Target, a plasmid stabilization protein from an unclassified Chloroflexota (possibly one domain of it): MSGGRYRVELAPAAQRQLRKLPPGVAAGLRGPILALALEPRPPGATKLETSDFWRIRIGDIRVIYAIDDADAIVIVLRVARRSESTYRRVP

Starting nanobody: EVQLVESGGGLVQAGGSLRLFCAASGFTLGNYMMAWLRQAPGKRREWVALILQSGLTLYADSVKDRFTISRDNAKNTVSLQMNSLKPEDTAIYFCARLKEGELDLWGQGTQVTVSS

Folding the sequences together gives this model.
């Protein structure tokens, strides 16, 4: 059982995405993101099928992140409103 | 014409080691977060290692202390050193790029088979 506190880091893309949000919206995300430090798998978190990354939703904002349990790190990969994907190349 | 190509897979006995390589063309690999993922038959694809632009690395619990991701910006490659291999590490291993927080480019994969 994990009993320690996680370090929460934002990847460069997530930092940029957060800065592009209205300040009130961005401020509303801080609490839930910081709460991942104490519980990286909160109620409502789902695991993505193609990667095993995690997702939580805060209003219409999706936060995608990875959990490294051994080093107790959460890395926030993406902060985005729904449907901000670009084209992909998948084999 | 962006592309990722994995190599270095093969058959190895349990306890052995392999080193996988991923060569990027059409873009500068060091500008992106890169991942290794794997998929065993009948199982979901799972990330095993991440490397950020800063050089920070993360690992899935199942491979921690056995696998090491590294990047060579001069060769435009990322690699995965896999030590103390177990039969459960048998999978197709994929190199992938993250762009805007999404896995947007994948290689075709390289097979790793670990026999007992």

Residues are numbered sequentially along each chain as shown, not by an antibody scheme. Structures and outcomes alike were computed, not measured, so every effect on binding is a prediction.

The site on the target combined a hydrophobic strand surface (Phe53, Ala66, Ile73, Ile75, Leu77) with charged surroundings. Asp68 and Asp71 lay on one side, Arg16 and Arg78 on another, and Ala11, Pro12 and Ala13 along an edge. In the starting nanobody, Leu50, Leu52 and Leu58 of CDR2 and Leu98 and Leu103 of CDR3 covered the hydrophobic part. Met33 of CDR1 touched target Leu77. Glu100 and Glu102 of CDR3 faced the target's arginines, while framework Trp47 paired backbone to backbone with target Ser51. This nanobody was the first template.

## Mutant 1: positions 53 and 58

This mutant carried two CDR2 substitutions, glutamine 53 to aspartate and leucine 58 to valine. Predicted binding was greatly reduced, and the template stayed as it was. Residue 53 made only marginal contact with target Pro12 before and after. Val58 still covered the target's Asp68, Ile73 and Ile75, as Leu58 had. The one recorded loss lay elsewhere, where binder Glu102 gave up its salt bridge with target Arg88. That seems too little to explain so large a drop.

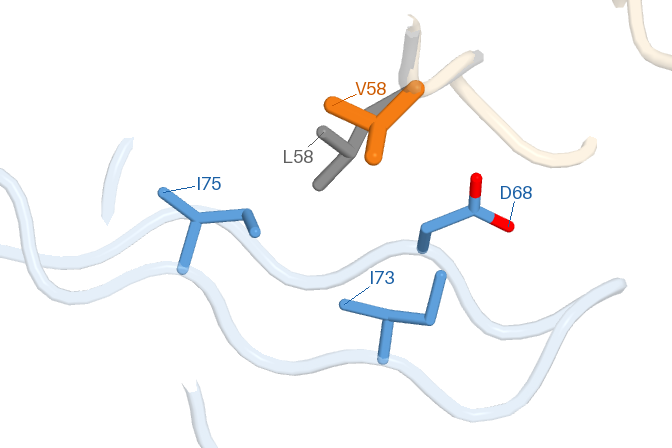
Close-up of leucine 58 to valine, with the old side chain gray, the new one orange, and the target's Asp68, Ile73 and Ile75 blue. Each close-up shows one of several predicted models, with close polar atoms joined by dashes; the text counts only contacts that most of the models share.

## Mutant 2: positions 53 and 104

Glutamine 53 to methionine in CDR2 was combined with aspartate 104 to glutamate in CDR3. The pair was expected to reduce affinity severely, so neither was kept. In the template, Gln53 only grazed target Pro12 and Asp104 had no lasting contact with the target. The mutant's modelled placement was not reliable enough to read new contacts from. With so little at stake at either position beforehand, the contacts do not explain the result.

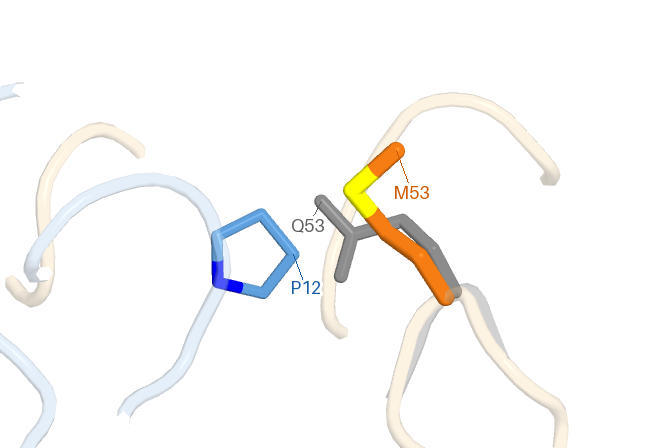
Close-up of glutamine 53 to methionine beside the target's Pro12, with the variant laid onto the earlier design's pose.

## Mutant 3: positions 53 and 100

Here the substitutions were glutamine 53 to lysine in CDR2 and glutamate 100 to leucine in CDR3. Predicted binding was far weaker than the template's. Glu100 had been one of the busiest residues in the interface, with a salt bridge to target Arg16, a hydrogen bond to Gln17, and backbone hydrogen bonds to Gln17 and Arg78. No trustworthy pose emerged for the mutant. Leucine has no charge to offer Arg16, which probably contributed, although Lys53 changed at the same time.

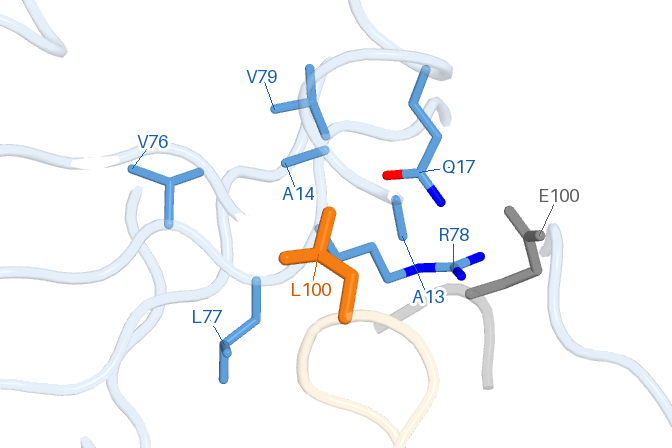
Close-up of glutamate 100 to leucine near the target's Gln17, Leu77 and Arg78, with the variant laid onto the earlier design's pose.

## Mutant 4: positions 98 and 103

Two CDR3 leucines were replaced together, leucine 98 by tyrosine and leucine 103 by valine. Predicted binding was again sharply reduced, and the template was retained. Leu98 had rested against the target's Phe53 and Leu77, and Leu103 against Phe53. The mutant's pose was too uncertain to show what replaced those contacts. Tyrosine is larger and more polar than leucine, so it may have suited this hydrophobic patch poorly, but the pair cannot be separated.

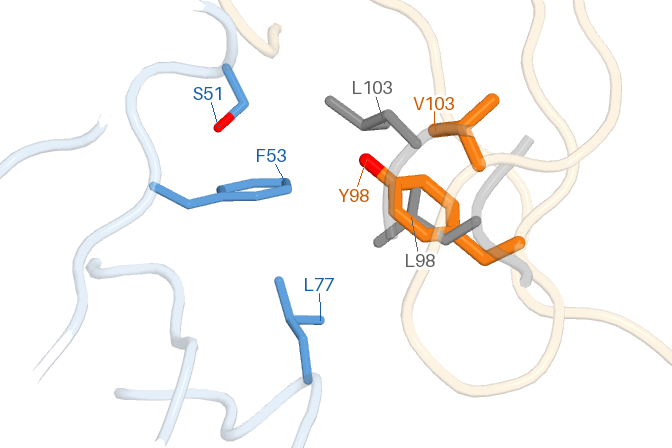
Close-up of leucine 98 to tyrosine and leucine 103 to valine, with the target's Ser51, Phe53 and Leu77.

## Mutant 5: positions 58 and 100

Leucine 58 to tyrosine in CDR2 was made alongside glutamate 100 to isoleucine in CDR3. The combination was expected to reduce affinity by a large margin. In the template, Leu58 covered the target's Asp68, Ile73 and Ile75, while Glu100 bonded with Arg16 and Gln17. The model gave no dependable position for either new side chain. Isoleucine, like the leucine tried earlier, cannot form a salt bridge with Arg16, a likely part of the loss. What Tyr58 contributed is unknown.

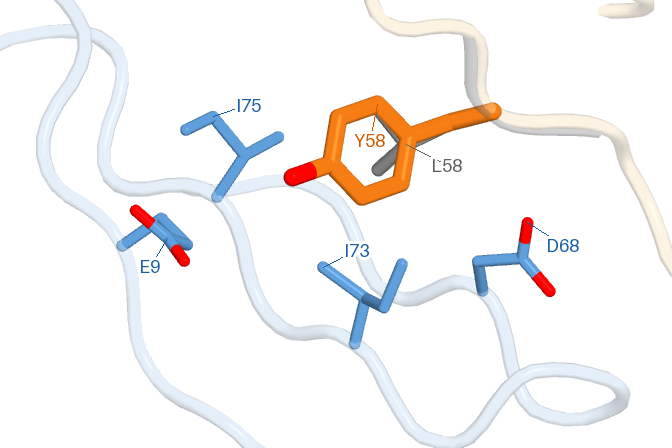
Close-up of leucine 58 to tyrosine near the target's Asp68, Ile73 and Ile75, with the variant laid onto the earlier design's pose.

## Mutant 6: positions 52 and 103

The next mutant had leucine 52 to isoleucine in CDR2 and leucine 103 to aspartate in CDR3. Predicted binding fell far below the template's, which remained the starting nanobody. Leu52 had lain against target Ile75, and Leu103 against target Phe53. Contacts in the mutant could not be assigned with confidence. A charged aspartate is a poor match for the aromatic Phe53, so it may have done much of the harm, but the isoleucine was not tested alone here.

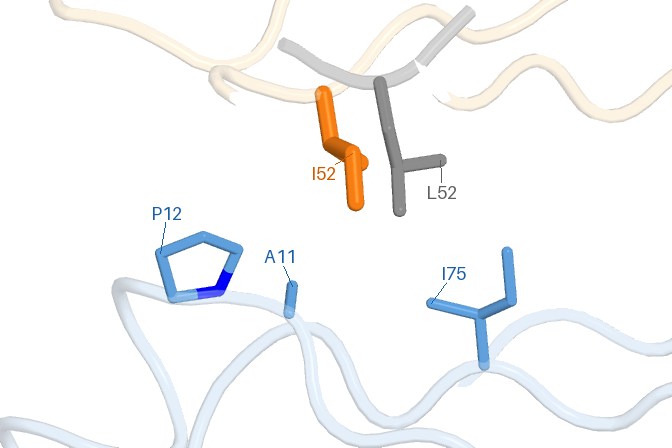
Close-up of leucine 52 to isoleucine, with the target's Ala11, Pro12 and Ile75.

## Mutant 7: positions 33 and 52

Methionine 33 to glutamate in CDR1 was paired with leucine 52 to isoleucine in CDR2. Predicted binding was improved, and the mutant became the new template, carrying Glu33 and Ile52 forward. Met33 had touched target Leu77, whereas Glu33 sat against target Ala11. Ile52 kept the leucine's contact with target Ile75. Several contacts vanished elsewhere: Leu50 with target Phe53, Glu102 with Arg88, and Trp106 with Pro91. On contacts alone the gain is not explained, and credit belongs to the pair.

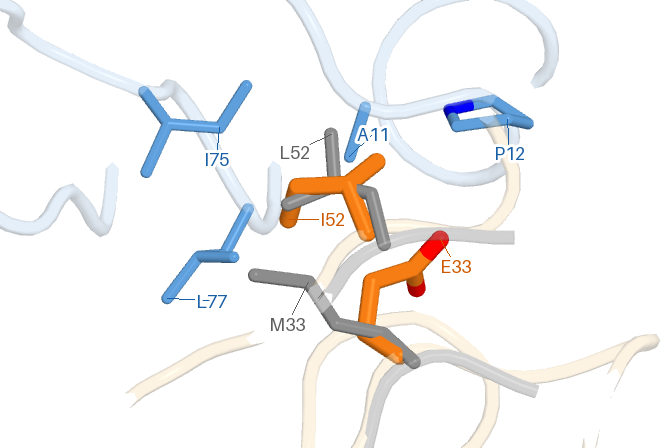
Close-up of methionine 33 to glutamate and leucine 52 to isoleucine, with the target's Ala11, Pro12, Ile75 and Leu77.

## Mutant 8: positions 101 and 102

Neighbouring CDR3 residues were changed, glycine 101 to aspartate and glutamate 102 to glutamine. Compared with the new template, predicted binding was greatly reduced. Gly101 had made only light contact with the target's Ala13, Leu77 and Arg78. Glu102 had both covered Arg78 and formed a salt bridge with it. The mutant could not be placed reliably. Glutamine is similar in size to glutamate but neutral, so losing the attraction to Arg78 may have mattered. The added aspartate is an equally open suspect.

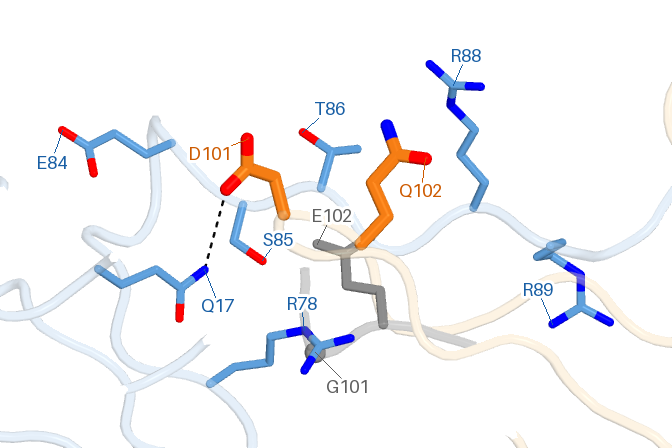
Close-up of glycine 101 to aspartate and glutamate 102 to glutamine, with the target's Gln17, Arg78, Ser85 and Arg88.

## Mutant 9: positions 98 and 102

Two more CDR3 substitutions followed, leucine 98 to aspartate and glutamate 102 to leucine. They were expected to reduce affinity drastically, and the template did not change. Leu98 had covered the target's Phe53 and Leu77, while Glu102 held its salt bridge with Arg78. The mutant's own contacts remained unresolved. In effect the pair put a charge where the target is hydrophobic and a hydrophobic group where it is charged, a plausible reason for the loss.

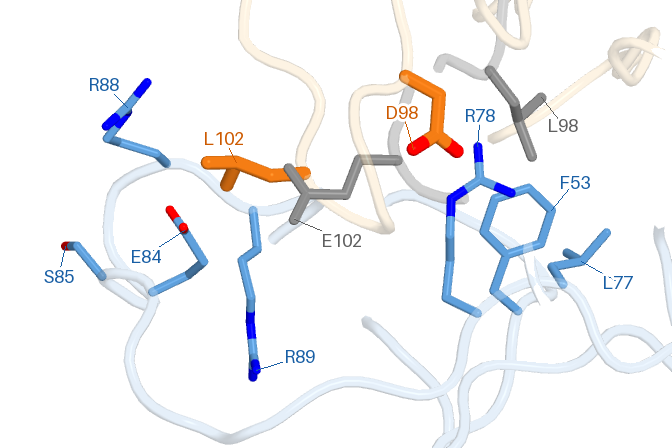
Close-up of leucine 98 to aspartate and glutamate 102 to leucine, with the target's Phe53, Leu77, Arg78 and Arg88.

## Mutant 10: positions 59 and 102

This mutant joined tyrosine 59 to lysine in CDR2 with glutamate 102 to tryptophan in CDR3. Predicted binding was improved, so Lys59 and Trp102 entered the template. Residue 59 kept its backbone hydrogen bond to target Asp68, and the lysine added salt bridges with Asp68 and Asp71. Trp102 lay against target Arg78 and Ser85 but gave up the salt bridge with Arg78. Gly101 gained a backbone hydrogen bond to Arg78 as Glu100 lost its own, and binder Lys64 let go of Asp71. Lysine's positive charge suits this acidic corner and probably helped, though Trp102 came with it.

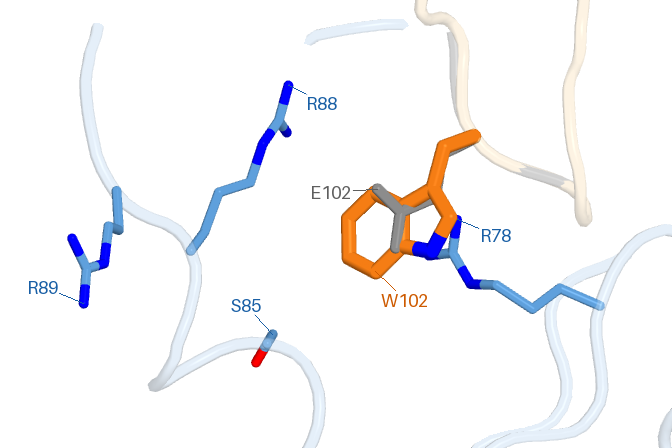
Close-up of glutamate 102 to tryptophan, with the target's Arg78, Ser85, Arg88 and Arg89.

## Mutant 11: positions 57 and 98

Threonine 57 to arginine in CDR2 was tested with leucine 98 to histidine in CDR3. Predicted binding was much reduced. Residue 57 grazed the target's Asp68 and Ile73 in both versions. His98 stayed against target Leu77 and its side chain hydrogen-bonded to that residue's backbone, but contact with Phe53 was gone. Trp102 gained contact with target Pro91, and Leu103 with Val90, including a backbone pairing. These gains did not rescue the prediction; histidine's greater polarity may make it a weak stand-in for leucine here.

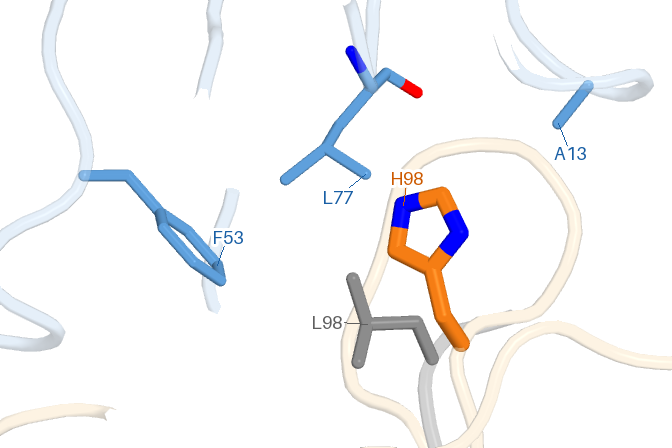
Close-up of leucine 98 to histidine, with the target's Ala13, Phe53 and Leu77.

## Mutant 12: positions 33 and 98

Glutamate 33 to aspartate in CDR1 accompanied leucine 98 to tyrosine in CDR3. Affinity was expected to be far lower than the template's, and both substitutions were dropped. Glu33 had rested on target Ala11, and Leu98 on Phe53 and Leu77. The modelled pose was too unsure to show new contacts. Aspartate keeps the charge but is shorter, so it may not reach as well. Tyr98 had also appeared in an earlier unsuccessful pair, and the two effects cannot be divided.

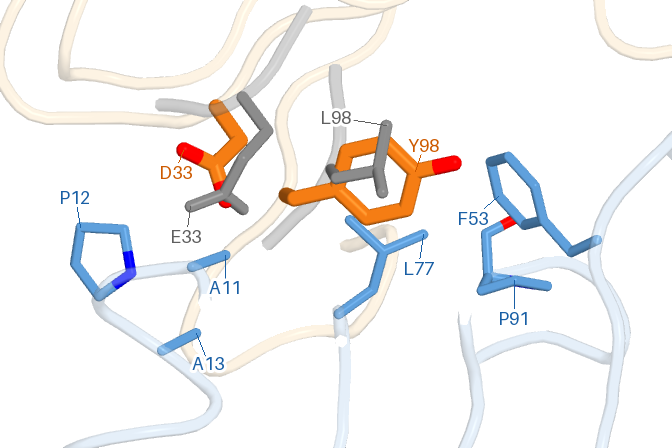
Close-up of glutamate 33 to aspartate and leucine 98 to tyrosine, with the target's Ala11, Ala13, Phe53 and Leu77.

## Mutant 13: positions 59 and 100

Lysine 59 was returned to tyrosine in CDR2, and glutamate 100 went to aspartate in CDR3. Predicted binding was reduced by a wide margin. Tyr59 kept the backbone hydrogen bond to target Asp68 but lost lysine's salt bridges with Asp68 and Asp71. Asp100 preserved the salt bridge with Arg16 and the backbone hydrogen bond to Gln17, but not the side-chain hydrogen bond to Gln17. Gly101 also lost its backbone hydrogen bond to Arg78. The shorter aspartate probably reached Gln17 less well, but both positions lost contacts.

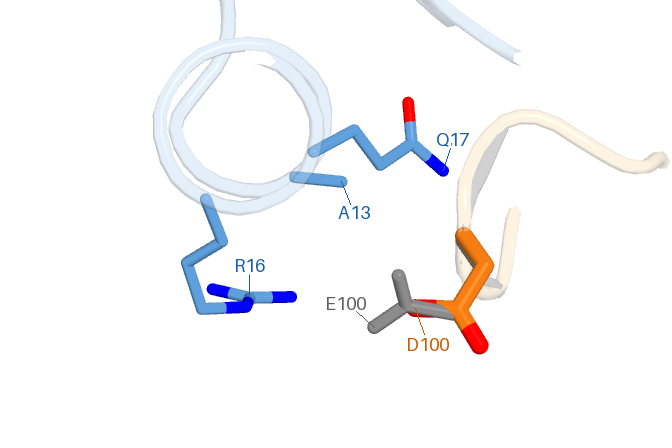
Close-up of glutamate 100 to aspartate, with the target's Ala13, Arg16 and Gln17.

## Mutant 14: positions 58 and 102

Leucine 58 to alanine in CDR2 was combined with tryptophan 102 back to glutamate in CDR3. Predicted binding was improved, and this mutant became the template, with Ala58 and Glu102 joining Glu33, Ile52 and Lys59. Ala58 still touched the target's Asp68 and Ile75 but no longer Ala66 or Ile73. Glu102 regained its salt bridge with Arg78. Nearby, Leu50 now met the target's Ile75 and Leu77, and Ile52 met Ala11. In exchange, Gly101 lost its backbone hydrogen bond to Arg78, and Leu103 its contact with Phe53. The smaller alanine may have left room for its neighbours, though Glu102 could equally have contributed.

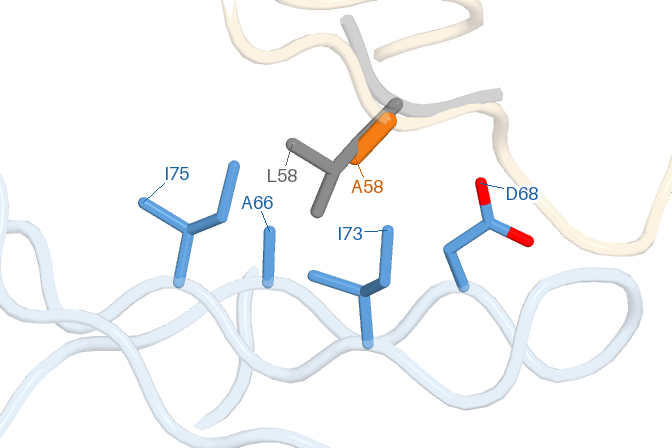
Close-up of leucine 58 to alanine, with the target's Ala66, Asp68, Ile73 and Ile75.

## Mutant 15: positions 50 and 59

Both substitutions lay in CDR2: leucine 50 to proline and lysine 59 to arginine. Predicted binding was heavily reduced. Arg59 reproduced every listed contact of Lys59, including the salt bridges with target Asp68 and Asp71. Pro50 kept contact with Leu77 and met Phe53 and Ala66, but left Ile75. In the framework, Arg44 gained a side-chain hydrogen bond to the backbone of target Glu49, while Trp47 lost its backbone pairing with Ser51, Leu37 its contact with Ser51, and Glu46 its contact with Asp52. Proline's rigid ring may have disturbed the binder's backbone.

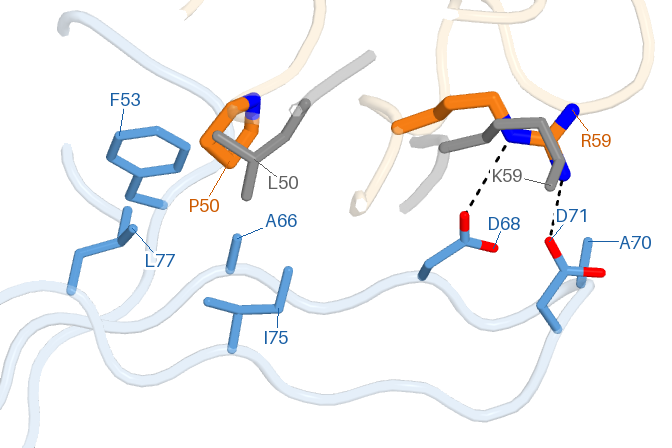
Close-up of leucine 50 to proline and lysine 59 to arginine, with the target's Phe53, Asp68, Asp71, Ile75 and Leu77.

## Mutant 16: positions 33 and 58

Glutamate 33 was returned to methionine in CDR1, and alanine 58 became tyrosine in CDR2. The pair was expected to reduce affinity strongly. In the template, Glu33 touched target Ala11 and its side chain hydrogen-bonded to the backbone of Ala13. Met33 met Ala11 and Leu77, but its nonpolar side chain probably could not replace that hydrogen bond. Tyr58 kept alanine's contacts with Asp68 and Ile75. Around them, Arg45 lost a hydrogen bond to the backbone of target Thr50, Ile52 lost Ala11, and Leu56 lost Ile75.

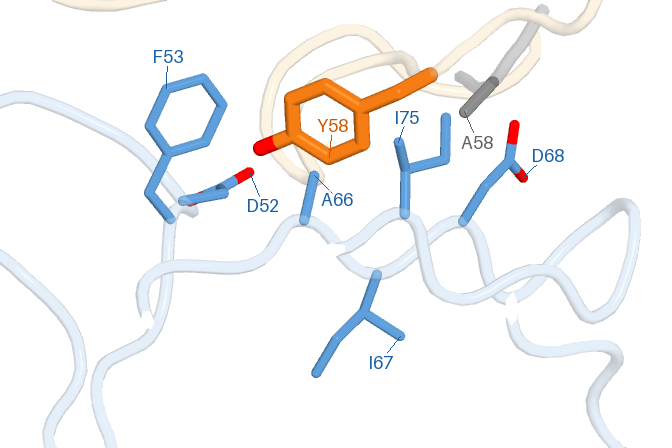
Close-up of alanine 58 to tyrosine, with the target's Phe53, Ala66, Asp68 and Ile75.

## Mutant 17: positions 33 and 98

Glutamate 33 to phenylalanine in CDR1 was joined by leucine 98 to valine in CDR3. Predicted binding dropped far below the template's. Glu33 had held Ala11 and the backbone of Ala13 on the target, and Leu98 had rested on Leu77. No firm pose was available for the mutant. Phenylalanine's side chain cannot make glutamate's hydrogen bond, which may have counted against it, but the smaller valine might also have cost contact with Leu77.

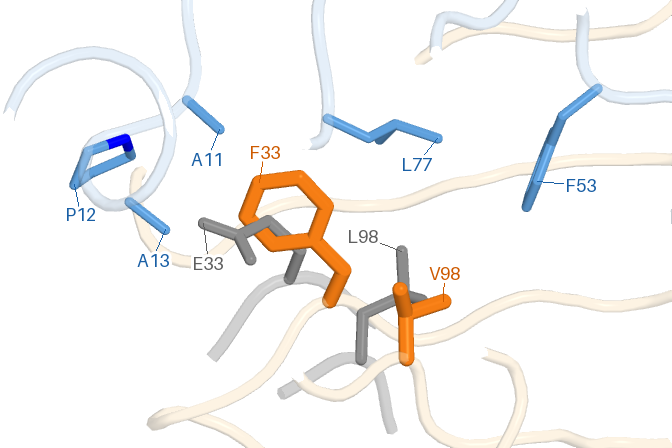
Close-up of glutamate 33 to phenylalanine and leucine 98 to valine, with the target's Ala11, Ala13, Phe53 and Leu77.

## Mutant 18: positions 53 and 58

Glutamine 53 to valine and alanine 58 back to leucine were made together in CDR2. Predicted binding was reduced, plainly but not drastically. Gln53 had rested on target Pro12, which Val53 only grazed. Leu58 recovered contact with target Ile73 while keeping Asp68 and Ile75, and Leu103 met Phe53 again. Against that, Leu50 lost Ile75, Ile52 lost Ala11, and Leu56 lost Glu9. The bulkier leucine may have crowded its neighbours, but Val53 shares the blame.

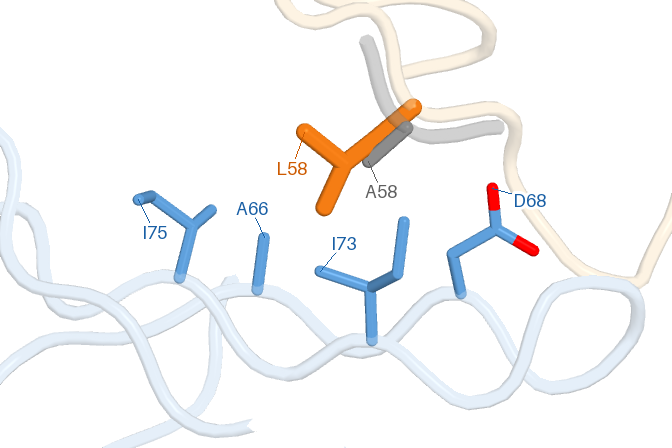
Close-up of alanine 58 to leucine, with the target's Ala66, Asp68, Ile73 and Ile75.

## Mutant 19: positions 50 and 57

The last mutant placed leucine 50 to aspartate and threonine 57 to arginine in CDR2. Predicted binding was greatly reduced, and the template stood. Leu50 had covered the target's Ile75 and Leu77, while Thr57 only brushed Asp68, Ile73 and Ile75. The model could not settle the mutant's contacts. A charged aspartate facing hydrophobic residues is a likely cause, although Arg57 was present too.

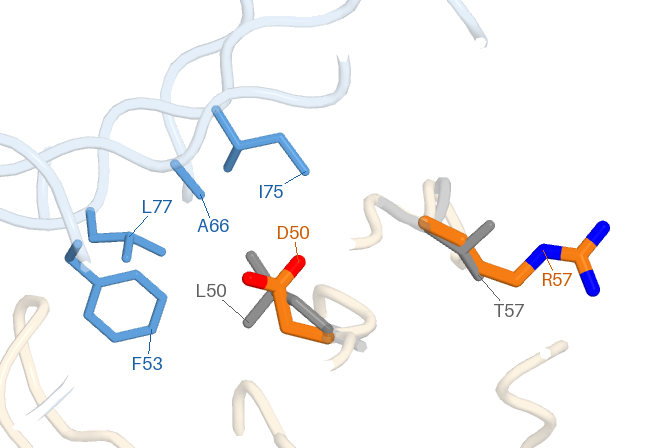
Close-up of leucine 50 to aspartate and threonine 57 to arginine, with the target's Phe53, Ala66, Ile75 and Leu77, and the variant laid onto the earlier design's pose.

## The best design

Mutant 14 remained the overall best, with predicted binding far better than that of the starting nanobody. It differed from the start by methionine 33 to glutamate, leucine 52 to isoleucine, leucine 58 to alanine and tyrosine 59 to lysine. Residue 102 ended as the original glutamate.

Best design: EVQLVESGGGLVQAGGSLRLFCAASGFTLGNYEMAWLRQAPGKRREWVALIIQSGLTAKADSVKDRFTISRDNAKNTVSLQMNSLKPEDTAIYFCARLKEGELDLWGQGTQVTVSS

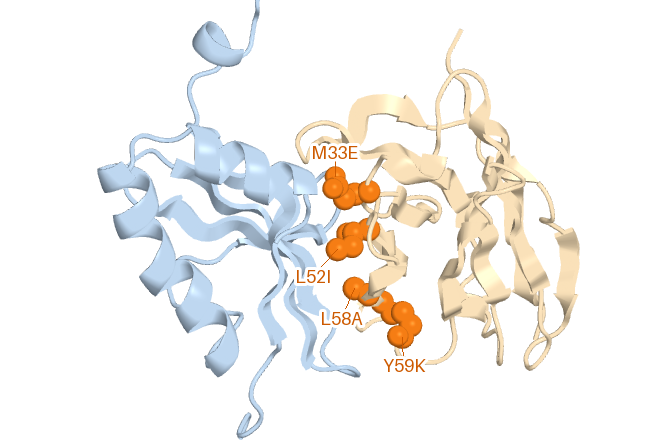
The whole final complex, with the target pale blue, the binder pale orange, and the side chains that differ from the start shown as orange spheres.

## What this target wants from a binder

The predictions favored a hydrophobic center with matched charges around it. Leu50, Ile52 and Leu98 of the binder covered the target's Ile75 and Leu77. Proline or aspartate at 50, and tyrosine, aspartate, histidine or valine at 98, appeared only in mutants with much weaker predicted binding. Each had a partner substitution, so the case for leucine is consistent rather than proven. At 58, small alanine was in the best design; leucine, valine and tyrosine accompanied losses when introduced, again never alone.

Toward the target's Asp68 and Asp71, a positive side chain at 59 looked favorable. Lysine served well, and arginine made the same contacts in a mutant that failed alongside Pro50. Toward Arg16 and Gln17, the predictions favored glutamate at 100: leucine, isoleucine and even the shorter aspartate all came with large losses. Glutamate at 102 paired with Arg78 in the best design, but tryptophan was also part of an improved mutant, so that position is less settled. Glutamate at 33 suited the edge formed by Ala11 and Ala13, and aspartate, methionine and phenylalanine did not replace it successfully in the pairs tried.

The predictions advise against placing charge over the hydrophobic center, or removing the negative charge that faces Arg16. Extra negative charge near the target's Asp52, Asp69 and Asp71 also seems unwise on general grounds, since the binder's Glu46, Asp61 and Asp65 already sit close to them, but no mutant tested this.